Target, the bacterial RNA-binding protein KhpA: MYDYTELVSYIVRSIVSKPDDVTVMLVEGDRTNRVEVRLAAEDVGKVIGRGGRNIDAIRSVVRAAALKNHDRVMVEIV

Starting nanobody (VHH): QVQLQESGGGLVQAGGSLRLSCKASGIILEDYFVTWYRQAPGKERELVALIFDDGSTYTVDSVKGRFTISRDNVQNTVYLEMNNLKPEDTAVYYCNASRGESSRGYWGQGTQVTVSS

A model of the two together, with the target as the first chain:
């Protein structure tokens, strides 16, 4: 499987002020895999963005990669 | 001098509702993004919901449709309205206030929510 955790980790670590606190994990599901992102509370707003604009952009990039690889992947901040 | 105080927790039966409050002094919450987190015993802290300074909100999928975050600027208070509560919602709930240009944030001490089956 393509390594969506590496892709998401690169993007998130590039945005946040505490990159060493970022953990990205793949959780396999029946129909959809989840990429779970854990980060410092102070950075959550940066990754989500007002109106969800940043998390939606991250999800769009991941969706494009997932379509190419025939995967279903959802990114979630935990 | 900055203080965040959570309140409104308690014991409730499954299917019930609670409204949590995060009241601030020493800062104006409207200038911050405010986050609710929760932590169950033996588990890592997890994000629940967030409200930005412009009033836009985000709620995680596991509680979407059941929990609503809101802010009252007159009372300098952020709320978490929790409906259709489930035993898995049992946790200590914390609020955090942070500004985008600073890595420092303020935490409250938490309020216990216990949902019995």
């Amino acid at each position: 499987m393509y390594d969506y955790t590496e892709l998401v980790s690169y993007i998130v670590r590039s945005i946040v002020s505490k990159p060493d606190d970022v953990t990205v994990m793949l959780v396999e599901g029946d129909r959809t895999n989840r990429v779970e992102v854990r980060l410092a509370a102070e950075d959550v707003g940066k990754v989500i963005g007002r109106g969800g604009r940043n998390i939606d952009a991250i999800r769009s990039v991941v969706r494009a990669a997932a379509l190419k690889n025939h995967d279903r992947v959802m990114v979630e901040i935990v | 001098q900055v203080q965040l105080q959570e309140s409104g927790g308690g014991l409730v039966q499954a299917g019930g509702s609670l409204r949590l409050s995060c009241k601030a002094s020493g800062i104006i919450l409207e200038d911050y993004f405010v986050t609710w987190y929760r932590q169950a015993p033996g588990k890592e802290r997890e994000l629940v919901a967030l409200i930005f300074d412009d009033g836009s909100t985000y709620t995680v999928d596991s509680v979407k449709g059941r929990f609503t975050i809101s802010r009252d600027n007159v009372q300098n208070t952020v709320y978490l309205e929790m409906n259709n509560l489930k035993p898995e919602d049992t946790a200590v709930y914390y609020c955090n206030a942070s500004r985008g240009e600073s890595s420092r944030g303020y935490w409250g001490q938490g309020t216990q929510v216990t949902v019995s089956s």

The site centres on the target's helical stretch from A41 to I48 and the following loop, G49 to G51, with strand residues R38, E76 and I77 alongside. The nanobody's CDR2 meets the loop, CDR1 and CDR3 meet target E42, and the framework covers target R38, A41 and V44. Numbering is sequential along each chain and follows no antibody scheme. All structures and outcomes here are computed predictions, untested by experiment.

## Round 1

F33L/F52Y/R104H leaves predicted binding essentially unchanged. Binder F33 rests against target E42 and G45, whereas the smaller leucine only grazes G45. Binder Y52 gives up target I48 but hydrogen-bonds to the backbone of G45 and G49, and position 104 stays peripheral. Losses and gains may cancel, and the start remains the running best.

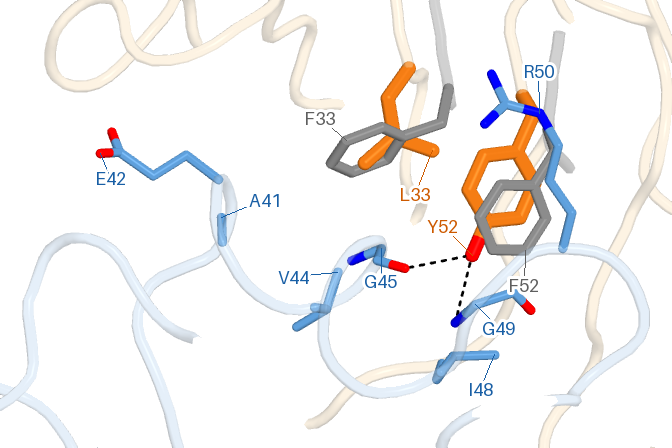
F52Y and F33L near target E42, G45 and G49, with old side chains gray, new ones orange and target residues blue. Throughout, dashed lines are the polar contacts of just the one model drawn; some don't hold up in repeat predictions, and the text doesn't count them.

## Round 2

L50R/S56F is predicted to diminish binding sharply. Binder L50 lies against target I48, and binder S56 hydrogen-bonds to the target's G51 backbone. The variant cannot be placed reliably, but a charge beside a hydrophobic residue and a ring replacing a small hydroxyl are both plausible liabilities.

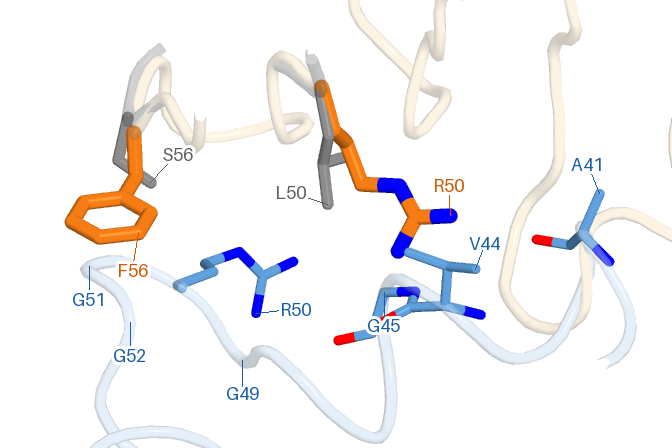
S56F and L50R overlaid on the earlier pose, near target V44 and G51.

## Round 3

With S98A/S103T, predicted binding is about the same, and neither swap is kept. Binder A98 touches target E42 as serine does, suggesting the hydroxyl is dispensable. Binder T103 stays at the fringe, near target K18 and E42.

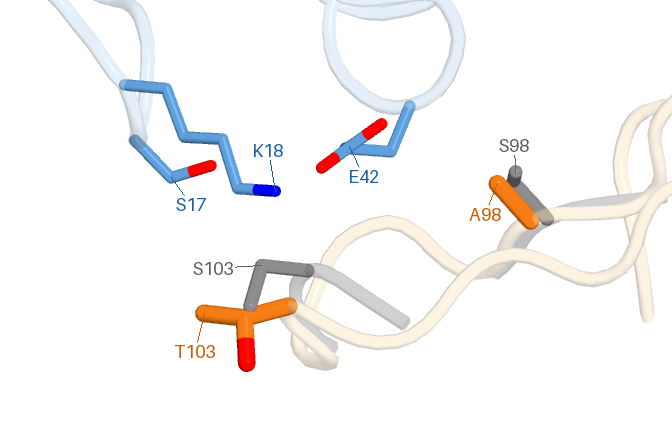
S103T and S98A beside target S17, K18 and E42.

## Round 4

The D54E/S56L variant is expected to be a much weaker binder, and its pose is uncertain. Glutamate retains the charge that pairs binder D54 with target R50, while leucine lacks the hydroxyl for bonding to target G51. Suspicion therefore leans toward S56L, though it is not tested alone.

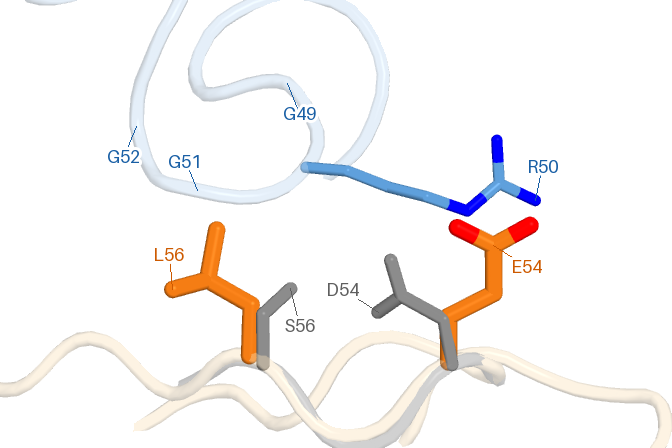
S56L and D54E overlaid on the earlier pose, near target R50 and G51.

## Round 5

D54Y/Y58A greatly reduces predicted binding. It removes both an acid paired with target R50 and a tyrosine that covers target I48 and hydrogen-bonds to R59. Either loss could matter, and no dependable structure emerges to distinguish them.

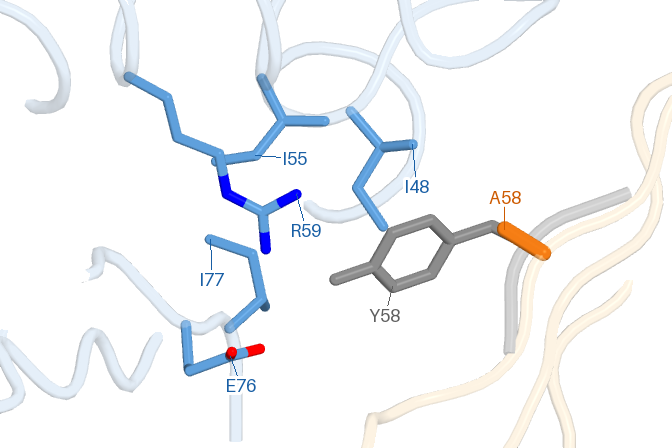
Y58A overlaid on the earlier pose, near target I48 and R59.

## Round 6

S103T/G105S is predicted to boost binding and becomes the running best. Both CDR3 positions start with only glancing contacts. Now binder T103 makes a backbone hydrogen bond with target K18, and binder S105 sits against target E42 and hydrogen-bonds to it. A small hydroxyl suits a carboxylate, which may explain part of the pair's gain.

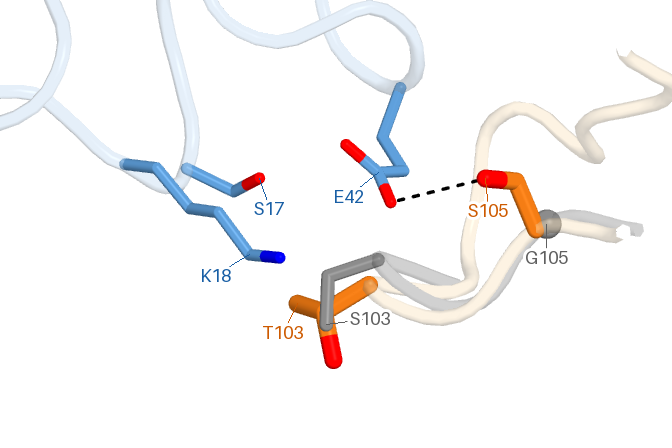
S103T and G105S with target S17, K18 and E42.

## Round 7

Predicted binding is severely reduced by D54V/N96S/S98K. Valine cannot pair with target R50 as aspartate can, and lysine adds bulk where binder N96 and S98 skim the target around A41. With no trustworthy pose, these remain possible causes only.

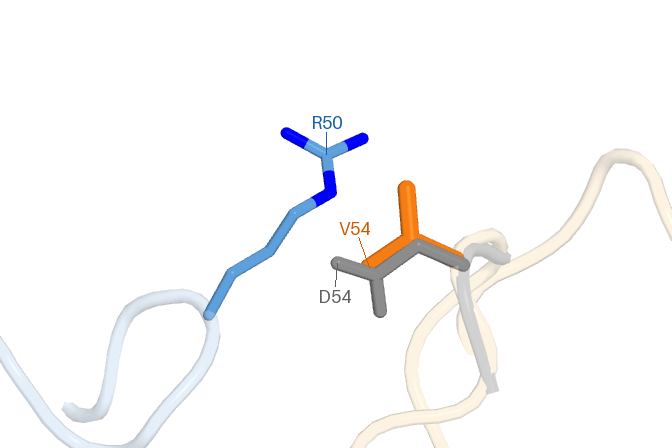
D54V overlaid on the earlier pose, beside target R50.

## Round 8

F52N/S105Y is expected to make a far weaker binder. It takes away the ring lying across target G45, I48, G49 and R50, and puts a large ring where serine bonds to target E42. Lost packing or crowding could be responsible, but the variant's placement is unresolved.

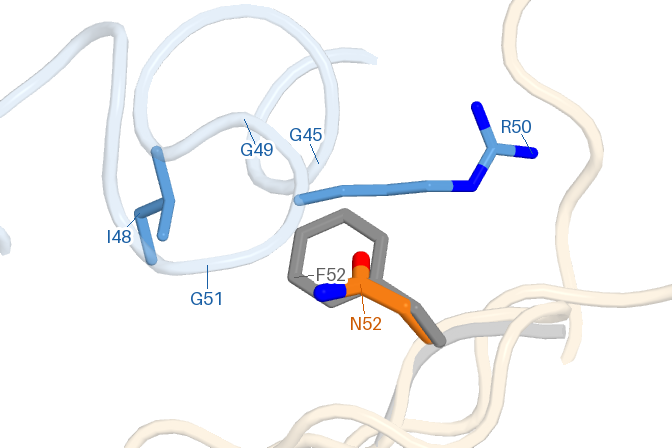
F52N overlaid on the earlier pose, near target G45, I48 and R50.

## Round 9

F52Y/D54Y/Y58H is predicted to diminish binding greatly, leaving no convincing pose. Since F52Y is tolerated in round 1, the likelier causes are losing the acid beside target R50 and setting a smaller, more polar ring against target I48.

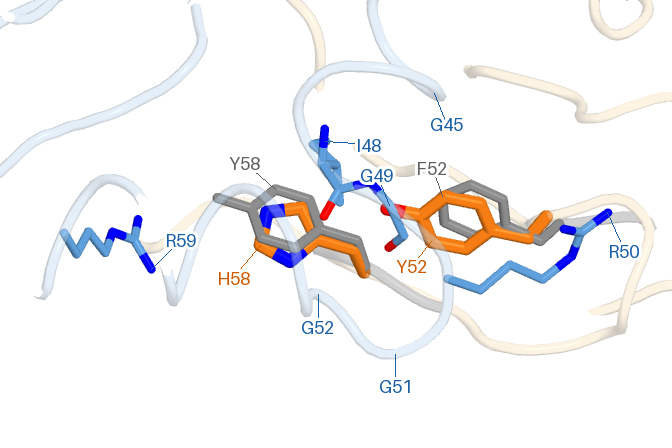
F52Y and Y58H overlaid on the earlier pose, near target I48, R50 and R59.

## Round 10

With E30R/F33Y/G100L, predicted binding is improved, and all three swaps carry forward. Binder Y33 keeps a ring on target G45 and adds hydrogen bonds to the backbone of E42 and G45. Where binder G100 merely brushes target K46, leucine lies against G45, K46 and R50, plausibly using the nonpolar stems of the basic side chains. Binder position 30 has no lasting contact before or after. Together, the gains appear to outweigh the loss of binder L50's contact with target I48 and binder D54's salt bridge to target R50.

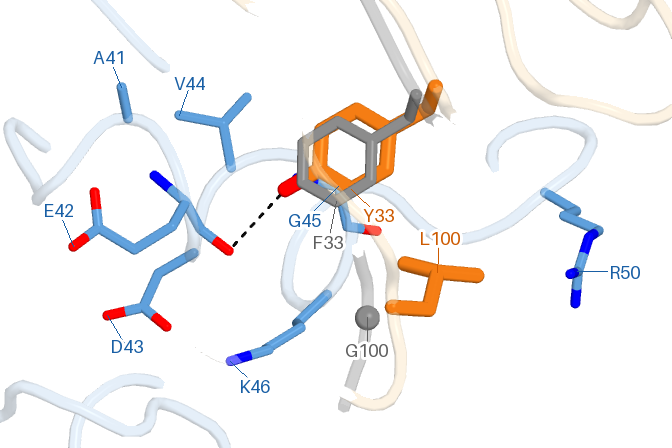
F33Y and G100L with target E42, G45, K46 and R50.

## Round 11

S98K/S105K strongly reduces predicted binding. Binder K98 still touches target E42, and binder K105 turns what is now a faint contact with it into a salt bridge. However, that lysine also approaches the positive target K18, and binder Y33 loses its bond to target G45. The new charge pair seems not to repay these costs.

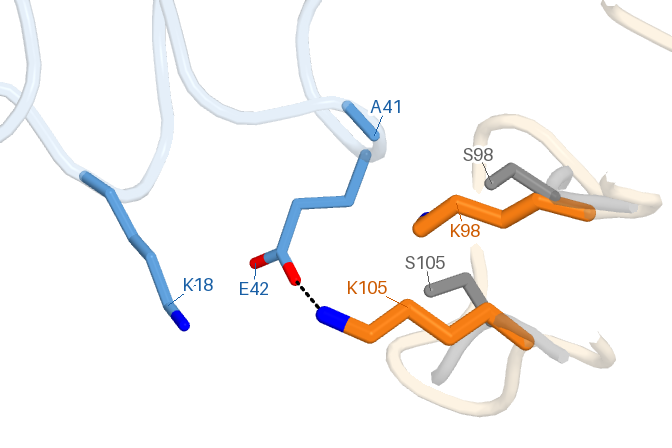
S105K and S98K near target K18, A41 and E42.

## Round 12

The F52L/D53Y variant is expected to be a much weaker binder. Leucine only skims the target surface that phenylalanine covers, and tyrosine replaces a salt bridge to target R50 with no stable contact. The disturbance appears to spread, as binder S56 and L100 lose their holds on target G51 and R50, respectively.

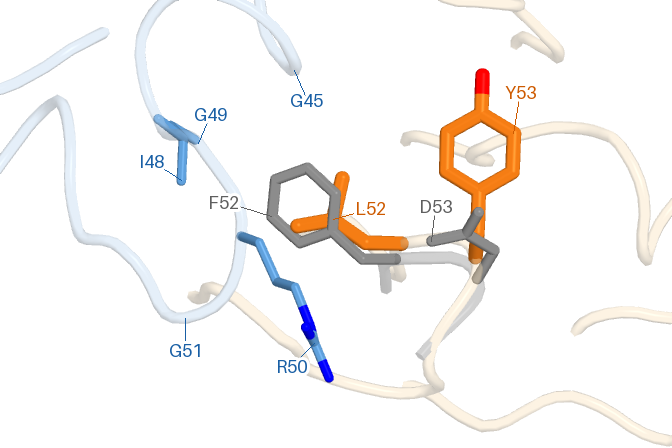
F52L and D53Y beside target G45, G49 and R50.

## Round 13

D53S/S98G is predicted to diminish binding. Binder S53 offers target R50 a neutral hydrogen bond in place of a salt bridge, and binder G98 has no side chain to rest on target E42. Both changes may contribute.

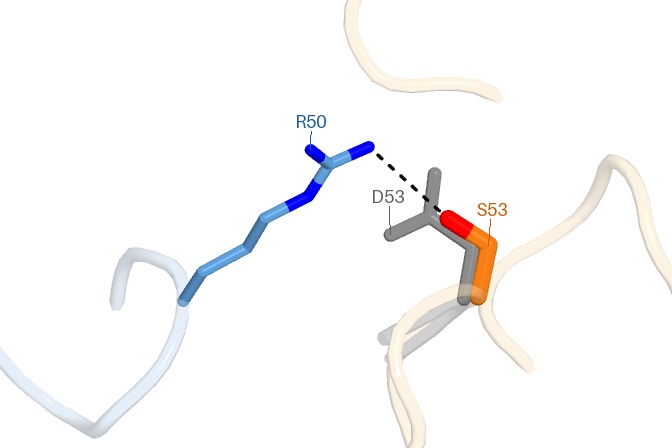
D53S next to target R50.

## Round 14

Predicted binding is sharply reduced with F52L/T103K. Binder L52 again makes only light contact around target G45 to G51. Binder K103 sits closer to target S17 than threonine does, and hydrogen bonds appear elsewhere, but these apparently cannot make up for the missing flat ring.

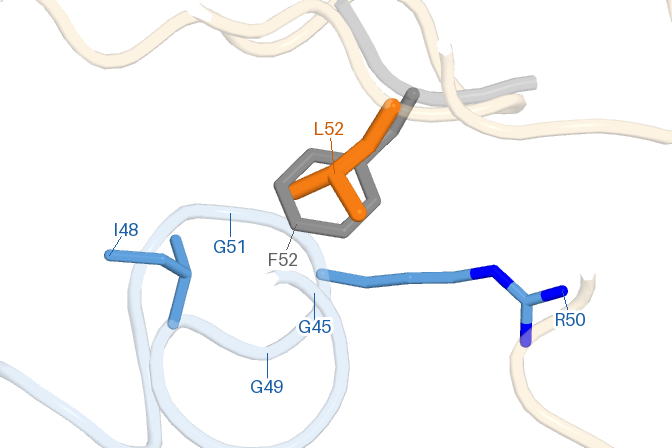
F52L among target G45, I48, G49 and R50.

## Round 15

Y33D/F52D is expected to give a weaker binder. Short acids replace both rings, losing binder Y33's bonds to the target backbone and binder F52's broad packing. Binder L100 also slips off target G45 and R50. Despite the nearby positive charges, this glycine-rich patch seems to prefer aromatic cover.

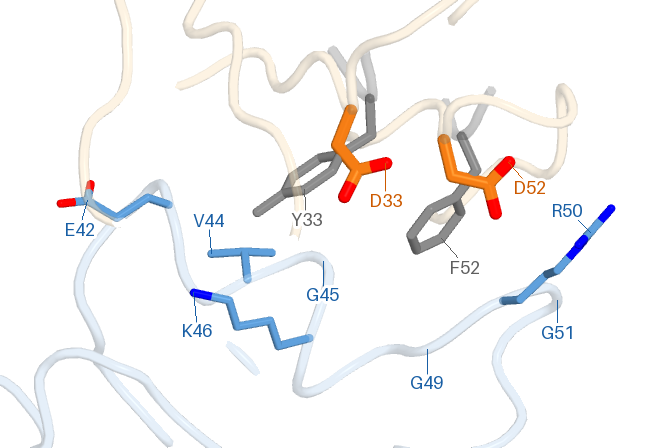
F52D and Y33D near target E42, G45 and R50.

## Round 16

Y58D/T103S reduces predicted binding. The contacts do not show why: binder D58 still touches target I48, and position 103 remains marginal. Aspartate may simply be a poorer neighbour for a hydrophobic side chain.

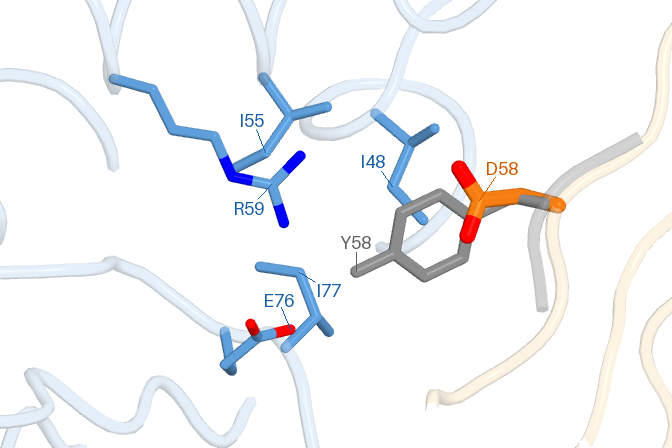
Y58D with target I48, R59 and E76.

## Round 17

S56T/S98G is predicted to diminish binding. Binder T56 preserves the hydrogen bond to target G51 and adds packing there, while binder G98 again loses target E42. The parallel with round 13 points toward glycine, without isolating it.

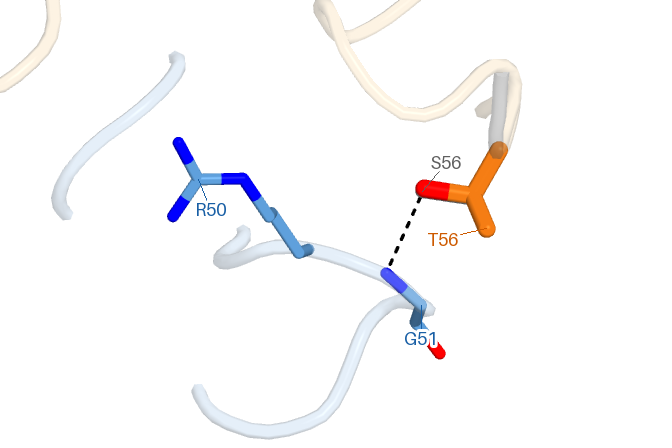
S56T beside target R50 and G51.

## Round 18

The D54E/S98A variant is expected to be a stronger binder and becomes the running best. Binder E54 restores the salt bridge to target R50, perhaps through its longer reach. Binder A98 keeps contact with target E42, and binder L100 gains a backbone hydrogen bond with target K46. The gain belongs to the pair, and it supports S56L as the likely problem in round 4.

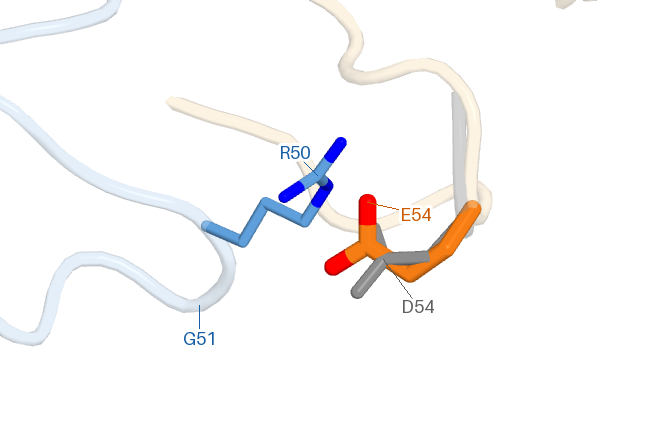
D54E beside target R50 and G51.

## The final design

The overall best comes from round 18 and carries E30R/F33Y/D54E/S98A/G100L/S103T/G105S. Its interface is modelled with confidence, and predicted binding is greatly improved over the start.

Final sequence: QVQLQESGGGLVQAGGSLRLSCKASGIILRDYYVTWYRQAPGKERELVALIFDEGSTYTVDSVKGRFTISRDNVQNTVYLEMNNLKPEDTAVYYCNAARLESTRSYWGQGTQVTVSS

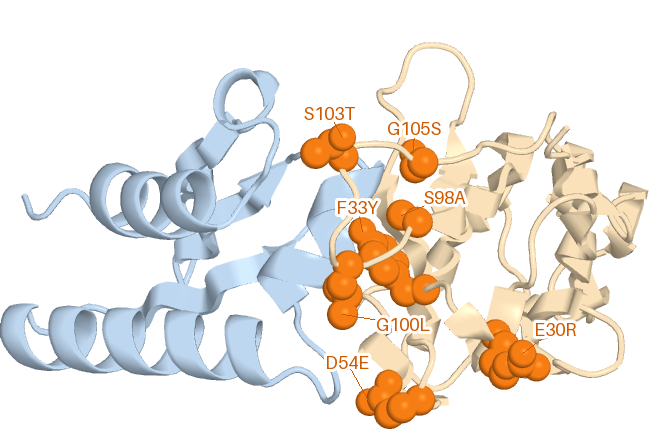
The whole final complex, with the target pale blue, the binder pale orange and side chains that differ from the start as orange spheres.

## What KhpA wants from a binder

Because swaps always come in groups, preferences at single positions are inferred. The predictions favor aromatic cover over target G45 to R50: binder Y33 bonding to the backbone, with F52 and Y58 against target I48. Binder L100 adds nonpolar packing, and acids at binder 53 and 54 pair with target R50.

Elsewhere, small side chains fare best: serine at binder 56 for the target's G51 backbone, and alanine or serine at 98 with serine at 105 for target E42. The binder's framework residues Y37, E44, R45, L47 and W107 also carry the interface, but are never varied.

The predictions disfavor designs that lose the ring at binder 52, the tyrosine at 58 or either acid facing target R50. They also argue against bulky residues at binder 56, 98 or 105, and against glycine at 98.